Scientist: The target is a CAP domain-containing protein from Actinomycetes: MEDEVTRLTNEQRRNAGCGDVGTDERLRTAARNHSQDMATHDYFSHTGRDGSSPSDRMRAAGYPNPAGENIAYGYRSPADVMDGWMNSDGHRRNLLNCAHQTIGVGLAFDGNGRPYWTQVFGR

The starting minibinder is: EEEEDGEYELEVVLEEDGKEESYIIIAKLVNGEIERAITDDEDLPVVSIEEINKRIRRKRKIK

Predicted starting complex, target first:
Amino acid sequence: MEDEVTRLTNEQRRNAGCGDVGTDERLRTAARNHSQDMATHDYFSHTGRDGSSPSDRMRAAGYPNPAGENIAYGYRSPADVMDGWMNSDGHRRNLLNCAHQTIGVGLAFDGNGRPYWTQVFGR
Amino acid sequence: EEEEDGEYELEVVLEEDGKEESYIIIAKLVNGEIERAITDDEDLPVVSIEEINKRIRRKRKIK
């Protein structure tokens, strides 16, 4: 599911005239950890429970040039979450920023099977 | 009338230290409850979907 979000992201970027982003494993780690933290601790926020920003988490994972983050709750498929983000100006701007070069996607489920998504970008 | 299920822009008001702050959440509501949500508001505090749902001040359908 995570890799399909990356594939759909690149499809949208190509349609907009941008280059592809490539998965960076450090960004994948940052995204997975945040999704798991939200799911485990029952919260929905760009701010981590430790007070960390998206940039803080990407740097803590070893990535030096953080750029953006999209999060989502409750979307059950890659196509659904991409549609949700593309229909929001701020989230679409993250997806279609041609300067982004790297991506990490993380999905986690809470104890009731509800999904939490984190998508992060780097330069 | 009872509100329709659908996609809404939500204004959510949360209290911290006696101050109210508002935040924007884009959500699908089903029977008045958040079924799915996204937010780009980095100032949103650490808060559950359940608490967000309780604190909706205003809704605007965006479909």

All structures and binding effects here are computed predictions, not experimental findings.

The binder's loop residue Val46 touches the target's Tyr43, Thr47 and Arg49. Is it true that proline in place of Val46 would leave binding unaffected?

Colleague: No, predicted binding rises, and this mutant becomes the running best. Proline keeps the first two contacts but loses Arg49, while binder Ile52 now meets target Phe44. The ring may stiffen the loop in a shape that suits the target.

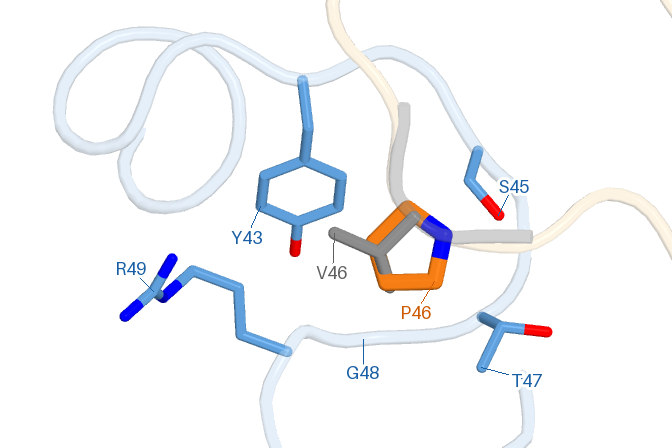
Proline in place of Val46, with the old side chain gray, the new one orange, and target residues including Tyr43, Thr47 and Arg49 blue. Dashes in these pictures mark polar contacts in a single prediction; the description keeps to bonds found in a majority of the models.

Scientist: Say we engineer in threonine in place of Ile24, leucine in place of Ala37 and Ile49, and isoleucine in place of Val47. Ile24 has no steady target contact, Ala37 and Ile49 touch target Phe44 and Tyr73, and Val47 pairs backbones with Phe44. Gain, loss, or no real change?

Colleague: A large predicted loss, with no reliable bound arrangement. Three mutations converge on target Phe44 and may disturb its packing, but none can be singled out.

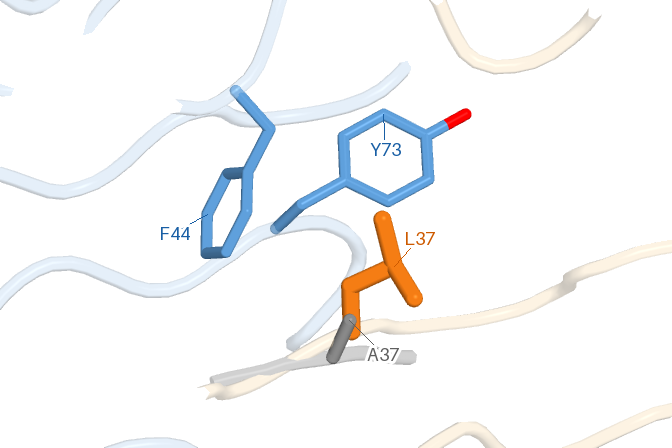
Leucine in place of Ala37, beside target Phe44 and Tyr73.

Scientist: Could isoleucine in place of Glu15, on the binder's first strand and off the interface, give a tighter hold?

Colleague: No, the modelled hold stays similar. Isoleucine doesn't engage the target either, and isn't kept.

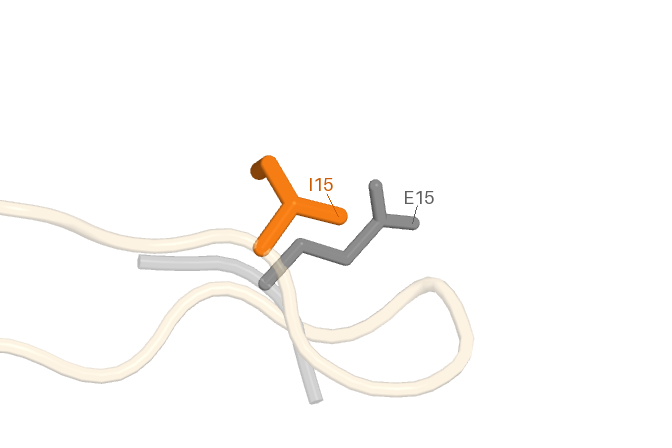
Isoleucine in place of Glu15, with no target residue nearby.

Scientist: How does binding shift, if at all, with valine in place of Ile25, a second-strand residue without steady target contact?

Colleague: It doesn't shift appreciably in the prediction. The shorter side chain also stays off the interface, and the running best stands.

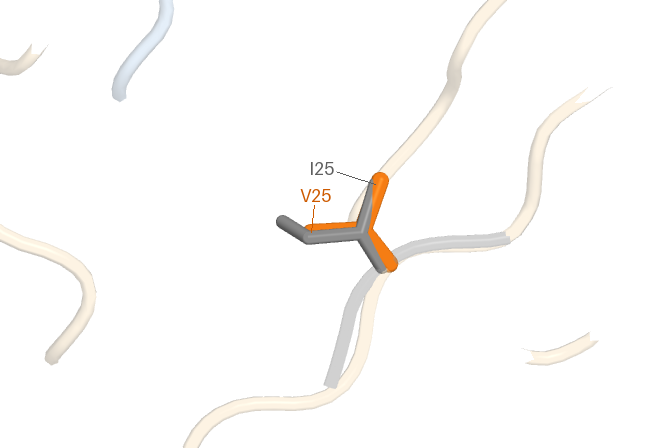
Valine in place of Ile25, with no target residue nearby.

Scientist: Take lysine in place of Glu16, valine in place of Ala37, alanine in place of Pro46 and proline in place of Asn53. Only Ala37 and Pro46 touch the target, at Phe44 and Tyr73, and at Tyr43 and Thr47, respectively. Is binding unaffected?

Colleague: No, predicted binding drops sharply. Val37 adds packing on target Tyr73, and Ala46 loses target Thr47. Binder Asp40 gains hydrogen bonds, but those to target His46 and Thr47 disappear, as does packing on target Trp85. The interface seems to shift, and proline may also strain the binder's helix.

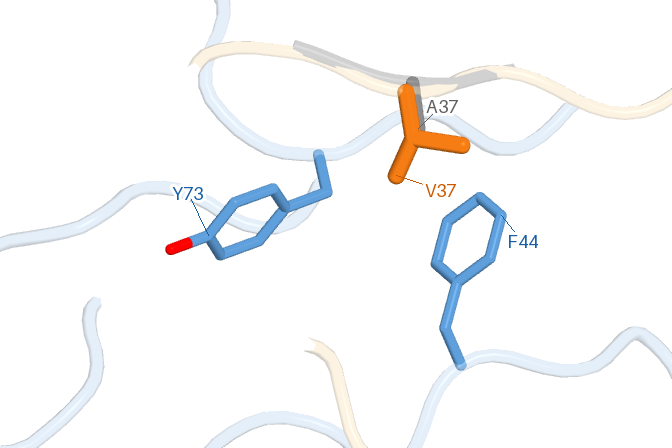
Valine in place of Ala37, beside target Phe44 and Tyr73.

Scientist: Say we put only valine in place of Ala37, the third-strand residue that rests on target Phe44 and pairs backbones with Tyr73. Gain, loss, or no real change?

Colleague: A large computed loss, so this mutation is damaging by itself. Valine keeps both contacts and packs against Tyr73, but binder Ile34 loses Tyr73 and binder Ile52 loses Phe44. Its branched side chain probably wedges the surfaces apart.

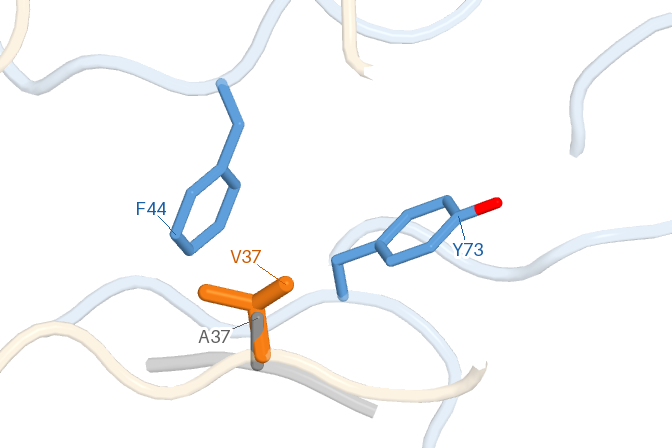
Valine in place of Ala37, with target Phe44 and Tyr73.

Scientist: The backbone of binder loop residue Leu44 hydrogen-bonds to target Ser45. Could phenylalanine in place of Leu44 tighten the hold?

Colleague: No, the predicted hold is looser. The bond survives and binder Glu42 picks up target Pro54, so the contacts don't explain the loss.

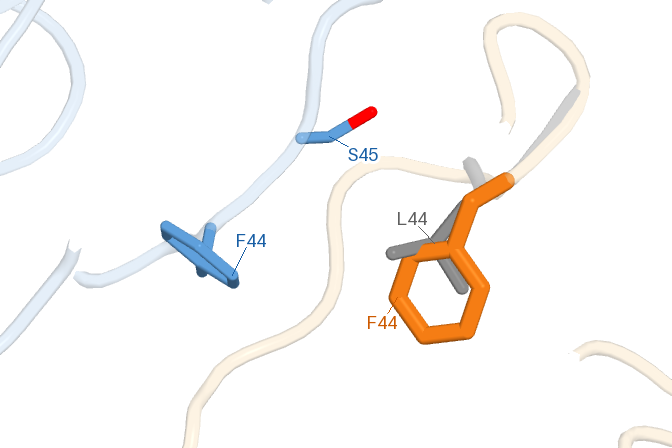
Phenylalanine in place of Leu44, near target Phe44 and Ser45.

Scientist: How does binding shift with arginine in place of Glu16, valine in place of Ala37, glutamine in place of Pro45 and valine in place of Pro46? Glu16 is off the interface, Ala37 meets target Phe44 and Tyr73, Pro45 grazes target Phe44 and Ser45, and Pro46 touches target Tyr43 and Thr47.

Colleague: Predicted binding shifts far downward, and the mutant can't be placed on the target with confidence. Val37 may be enough to explain that, though removing both prolines could also loosen the loop.

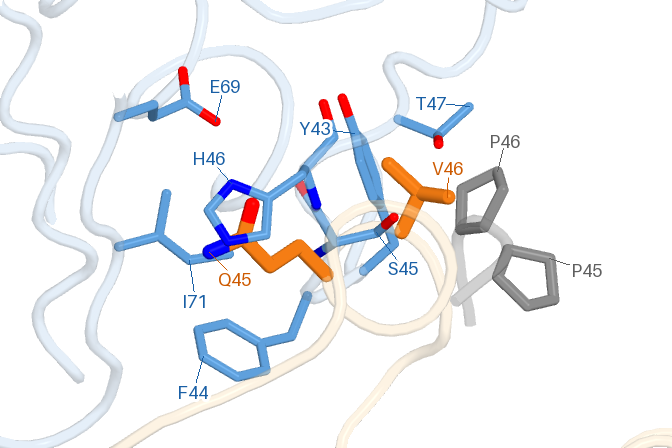
Valine in place of Pro46 and glutamine in place of Pro45, laid onto the earlier pose near target Tyr43, Phe44, Ser45 and Thr47.

Scientist: Is it true that asparagine in place of Asp17, in a binder loop off the interface, would leave binding unaffected?

Colleague: Yes, predicted binding is essentially unaffected. Asparagine makes no steady target contact either, so that charge seems unimportant. The running best stays.

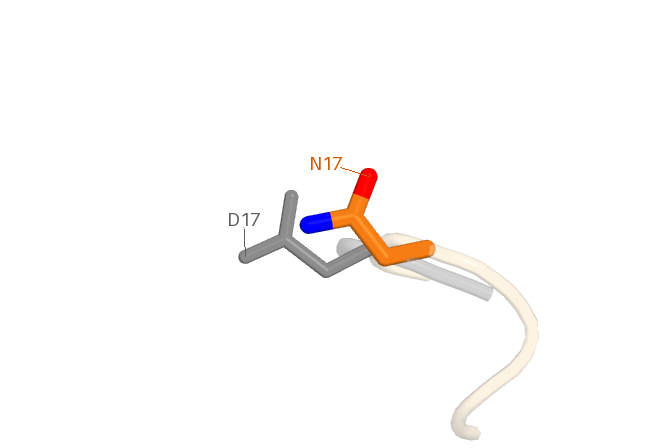
Asparagine in place of Asp17, with no target residue nearby.

Scientist: Say we use tyrosine in place of Ile34, methionine in place of Ala37, leucine in place of Asp40 and isoleucine in place of Val47. Ile34 and Ala37 contact target Tyr73, Ala37 and Val47 target Phe44, and Asp40 target His91. Gain, loss, or no real change?

Colleague: A large predicted loss. Tyr34 only brushes target Tyr73, Met37 adds packing there, Leu40 adds target Gly90, and Ile47 keeps its backbone bond. Bulk at binder position 37 is again a plausible cause, though not isolated here.

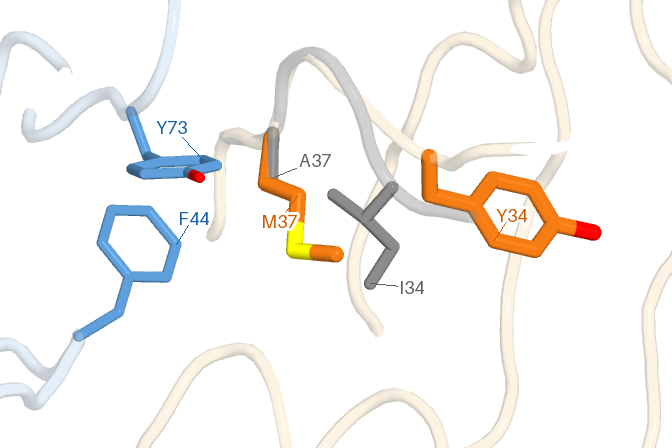
Methionine in place of Ala37 and tyrosine in place of Ile34, beside target Phe44 and Tyr73.

Scientist: Binder Arg36 lies against target Gly74 and Tyr75, Ile38 against target Ala72, Tyr75, Trp85 and His91, and Asp40 against that same histidine. Could glutamate in place of Arg36, valine in place of Ile38 and serine in place of Asp40 tighten the hold?

Colleague: No, the modelled hold is looser. All three keep their partners, but Glu36 sits near target Asp80, which may repel it. Valine may also fill the aromatic pocket less well, and this mutant can't separate the effects.

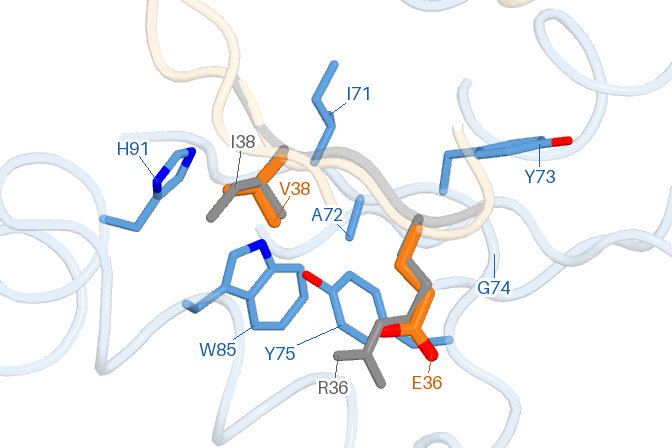
Valine in place of Ile38 and glutamate in place of Arg36, near target Ala72, Gly74, Tyr75, Trp85 and His91.

Scientist: Can you tell me how binding shifts with asparagine in place of Asp17, lysine in place of Glu21 and arginine in place of Lys28, all off the interface?

Colleague: Computed binding doesn't really shift, probably because the new residues don't engage the target either. The running best is unchanged.

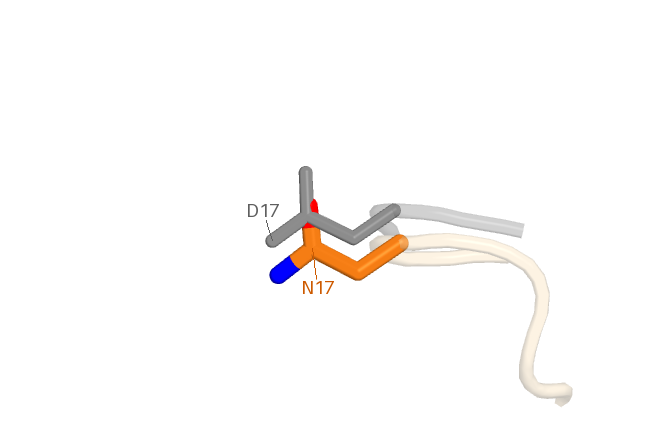
Asparagine in place of Asp17, with no target residue close enough to show.

Scientist: Ile52, in the binder's helix, leans on target Phe44. Is it true that leucine in place of Ile52 would leave binding unaffected?

Colleague: Yes, essentially unaffected in the prediction. Leucine only grazes Phe44, suggesting that close packing here is dispensable. Ile52 stays.

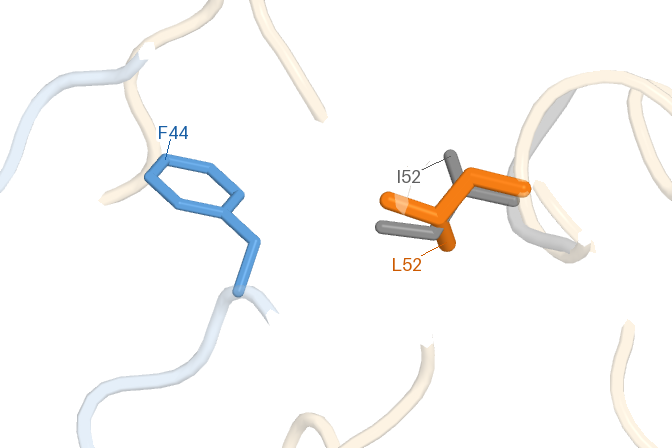
Leucine in place of Ile52, beside target Phe44.

Scientist: Say we engineer in aspartate in place of Glu2 and Glu3, isoleucine in place of Glu15 and arginine in place of Lys28. None steadily touches the target. Gain, loss, or no real change?

Colleague: A predicted gain, and all four enter the running best. The new residues stay off the interface, so contacts don't explain it. Ile15 and Arg28 appear in earlier neutral mutants, which hints at the aspartates in the opening loop or at a combined effect.

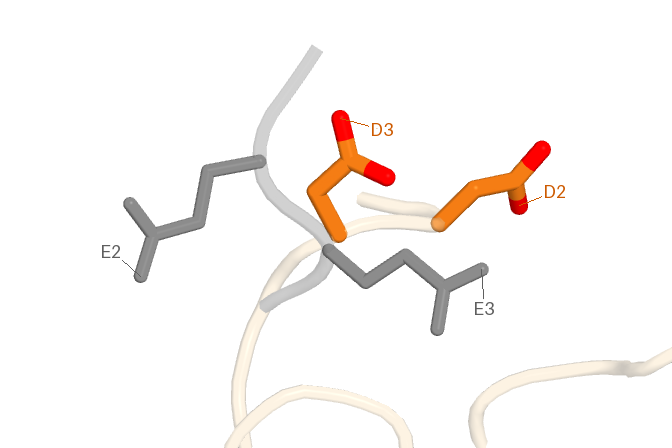
Aspartate in place of Glu2 and Glu3, with the old binder laid onto the new pose and no target residue nearby.

Scientist: Could asparagine in place of Asp17, lysine in place of Ile24 and valine in place of Ile25, all without steady target contact, tighten the hold?

Colleague: Yes, a tighter hold is predicted, and this mutant becomes the running best. None gains a target contact, and binder Pro46 sheds an apparently marginal one with target Arg49. Asn17 and Val25 are each neutral in an earlier design, so Lys24 or the combination may help, perhaps through the binder's own fold.

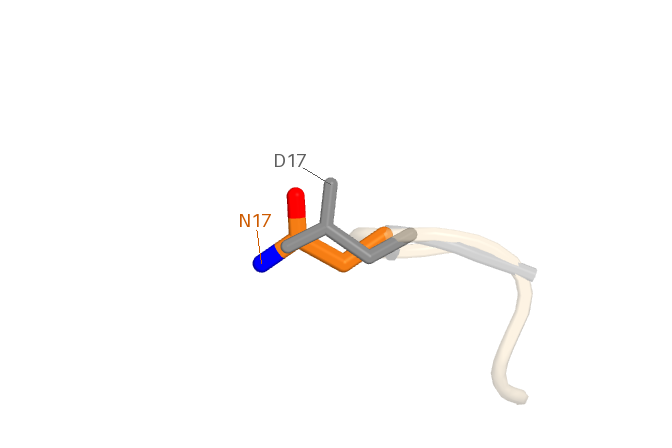
Asparagine in place of Asp17, with no target residue in range.

Scientist: How does binding shift with arginine in place of Leu44, whose backbone bonds to target Ser45?

Colleague: It shifts downward in the prediction. Arginine keeps that bond and adds one to target Phe44's backbone, but binder Ala37 loses Phe44, and binder Asp40 trades packing on target His91 for a hydrogen bond. Since phenylalanine also loses here, larger side chains may unsettle this loop.

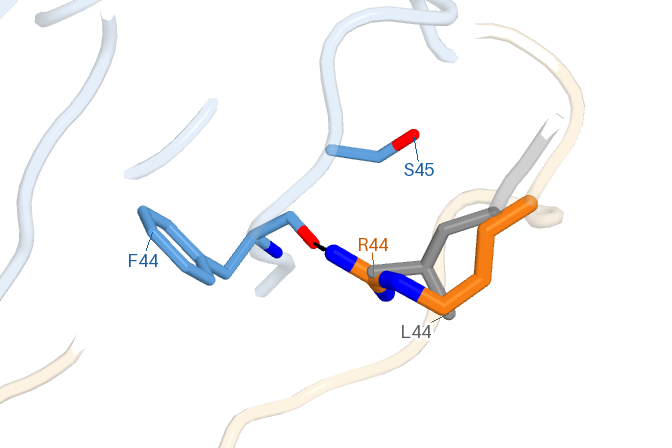
Arginine in place of Leu44, near target Phe44 and Ser45.

Scientist: Take glycine in place of Ala37, serine in place of Glu42 and isoleucine in place of Val47. Ala37 meets target Phe44 and Tyr73, Glu42 touches target His46, and Val47 bonds to target Phe44. Is binding unaffected?

Colleague: No, predicted binding drops steeply. Gly37 and Ile47 keep their backbone bonds, but glycine loses the packing on Phe44, and Ser42 exchanges His46 for a backbone hydrogen bond to target Thr47. Losing alanine's methyl group may leave a gap, though the other mutations could contribute.

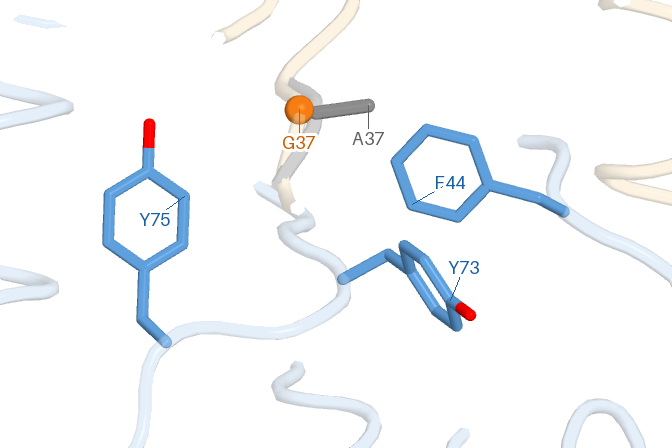
Glycine in place of Ala37, near target Phe44, Tyr73 and Tyr75.

Scientist: Which design is best overall?

Colleague: The one carrying Asp2, Asp3, Ile15, Asn17, Lys24, Val25, Arg28 and Pro46. Its interface is confidently modelled, and it is predicted to bind far better than the start: EDDEDGEYELEVVLIENGKEESYKVIARLVNGEIERAITDDEDLPPVSIEEINKRIRRKRKIK

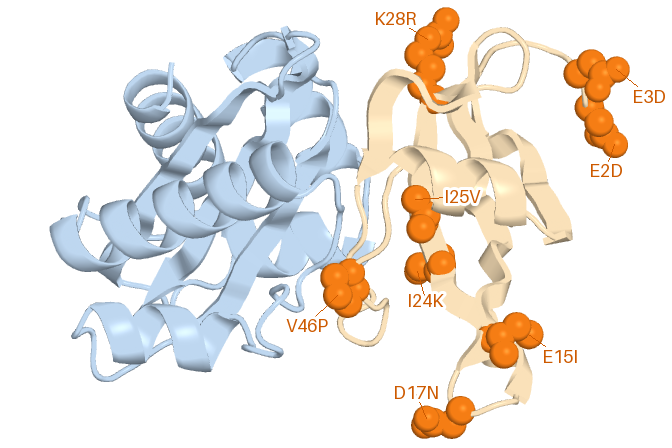
The final complex, with the target pale blue, the binder pale orange and side chains that differ from the start as orange spheres.

Scientist: So what does this target want from a binder?

Colleague: The predictions favor backbone pairing from binder Ala37 to target Tyr73 and from binder Val47 to target Phe44, with binder Ile34, Ile49 and the more tolerant Ile52 covering those rings. Alanine appears to be the size for position 37: valine alone is very costly, and every mutant replacing it fares far worse.

On the binder, they also favor proline at 46 and leucine over phenylalanine or arginine at 44. Less certainly, they favor keeping Ile38 in the pocket by target Trp85 and avoiding negative charge at 36, near target Asp80. Binder Thr39, never varied, supplies backbone bonds to target His46 and His91. Mutations away from the interface can improve predicted binding, whereas extra bulk beside target Phe44 and Tyr73 is best avoided, even when it adds a contact.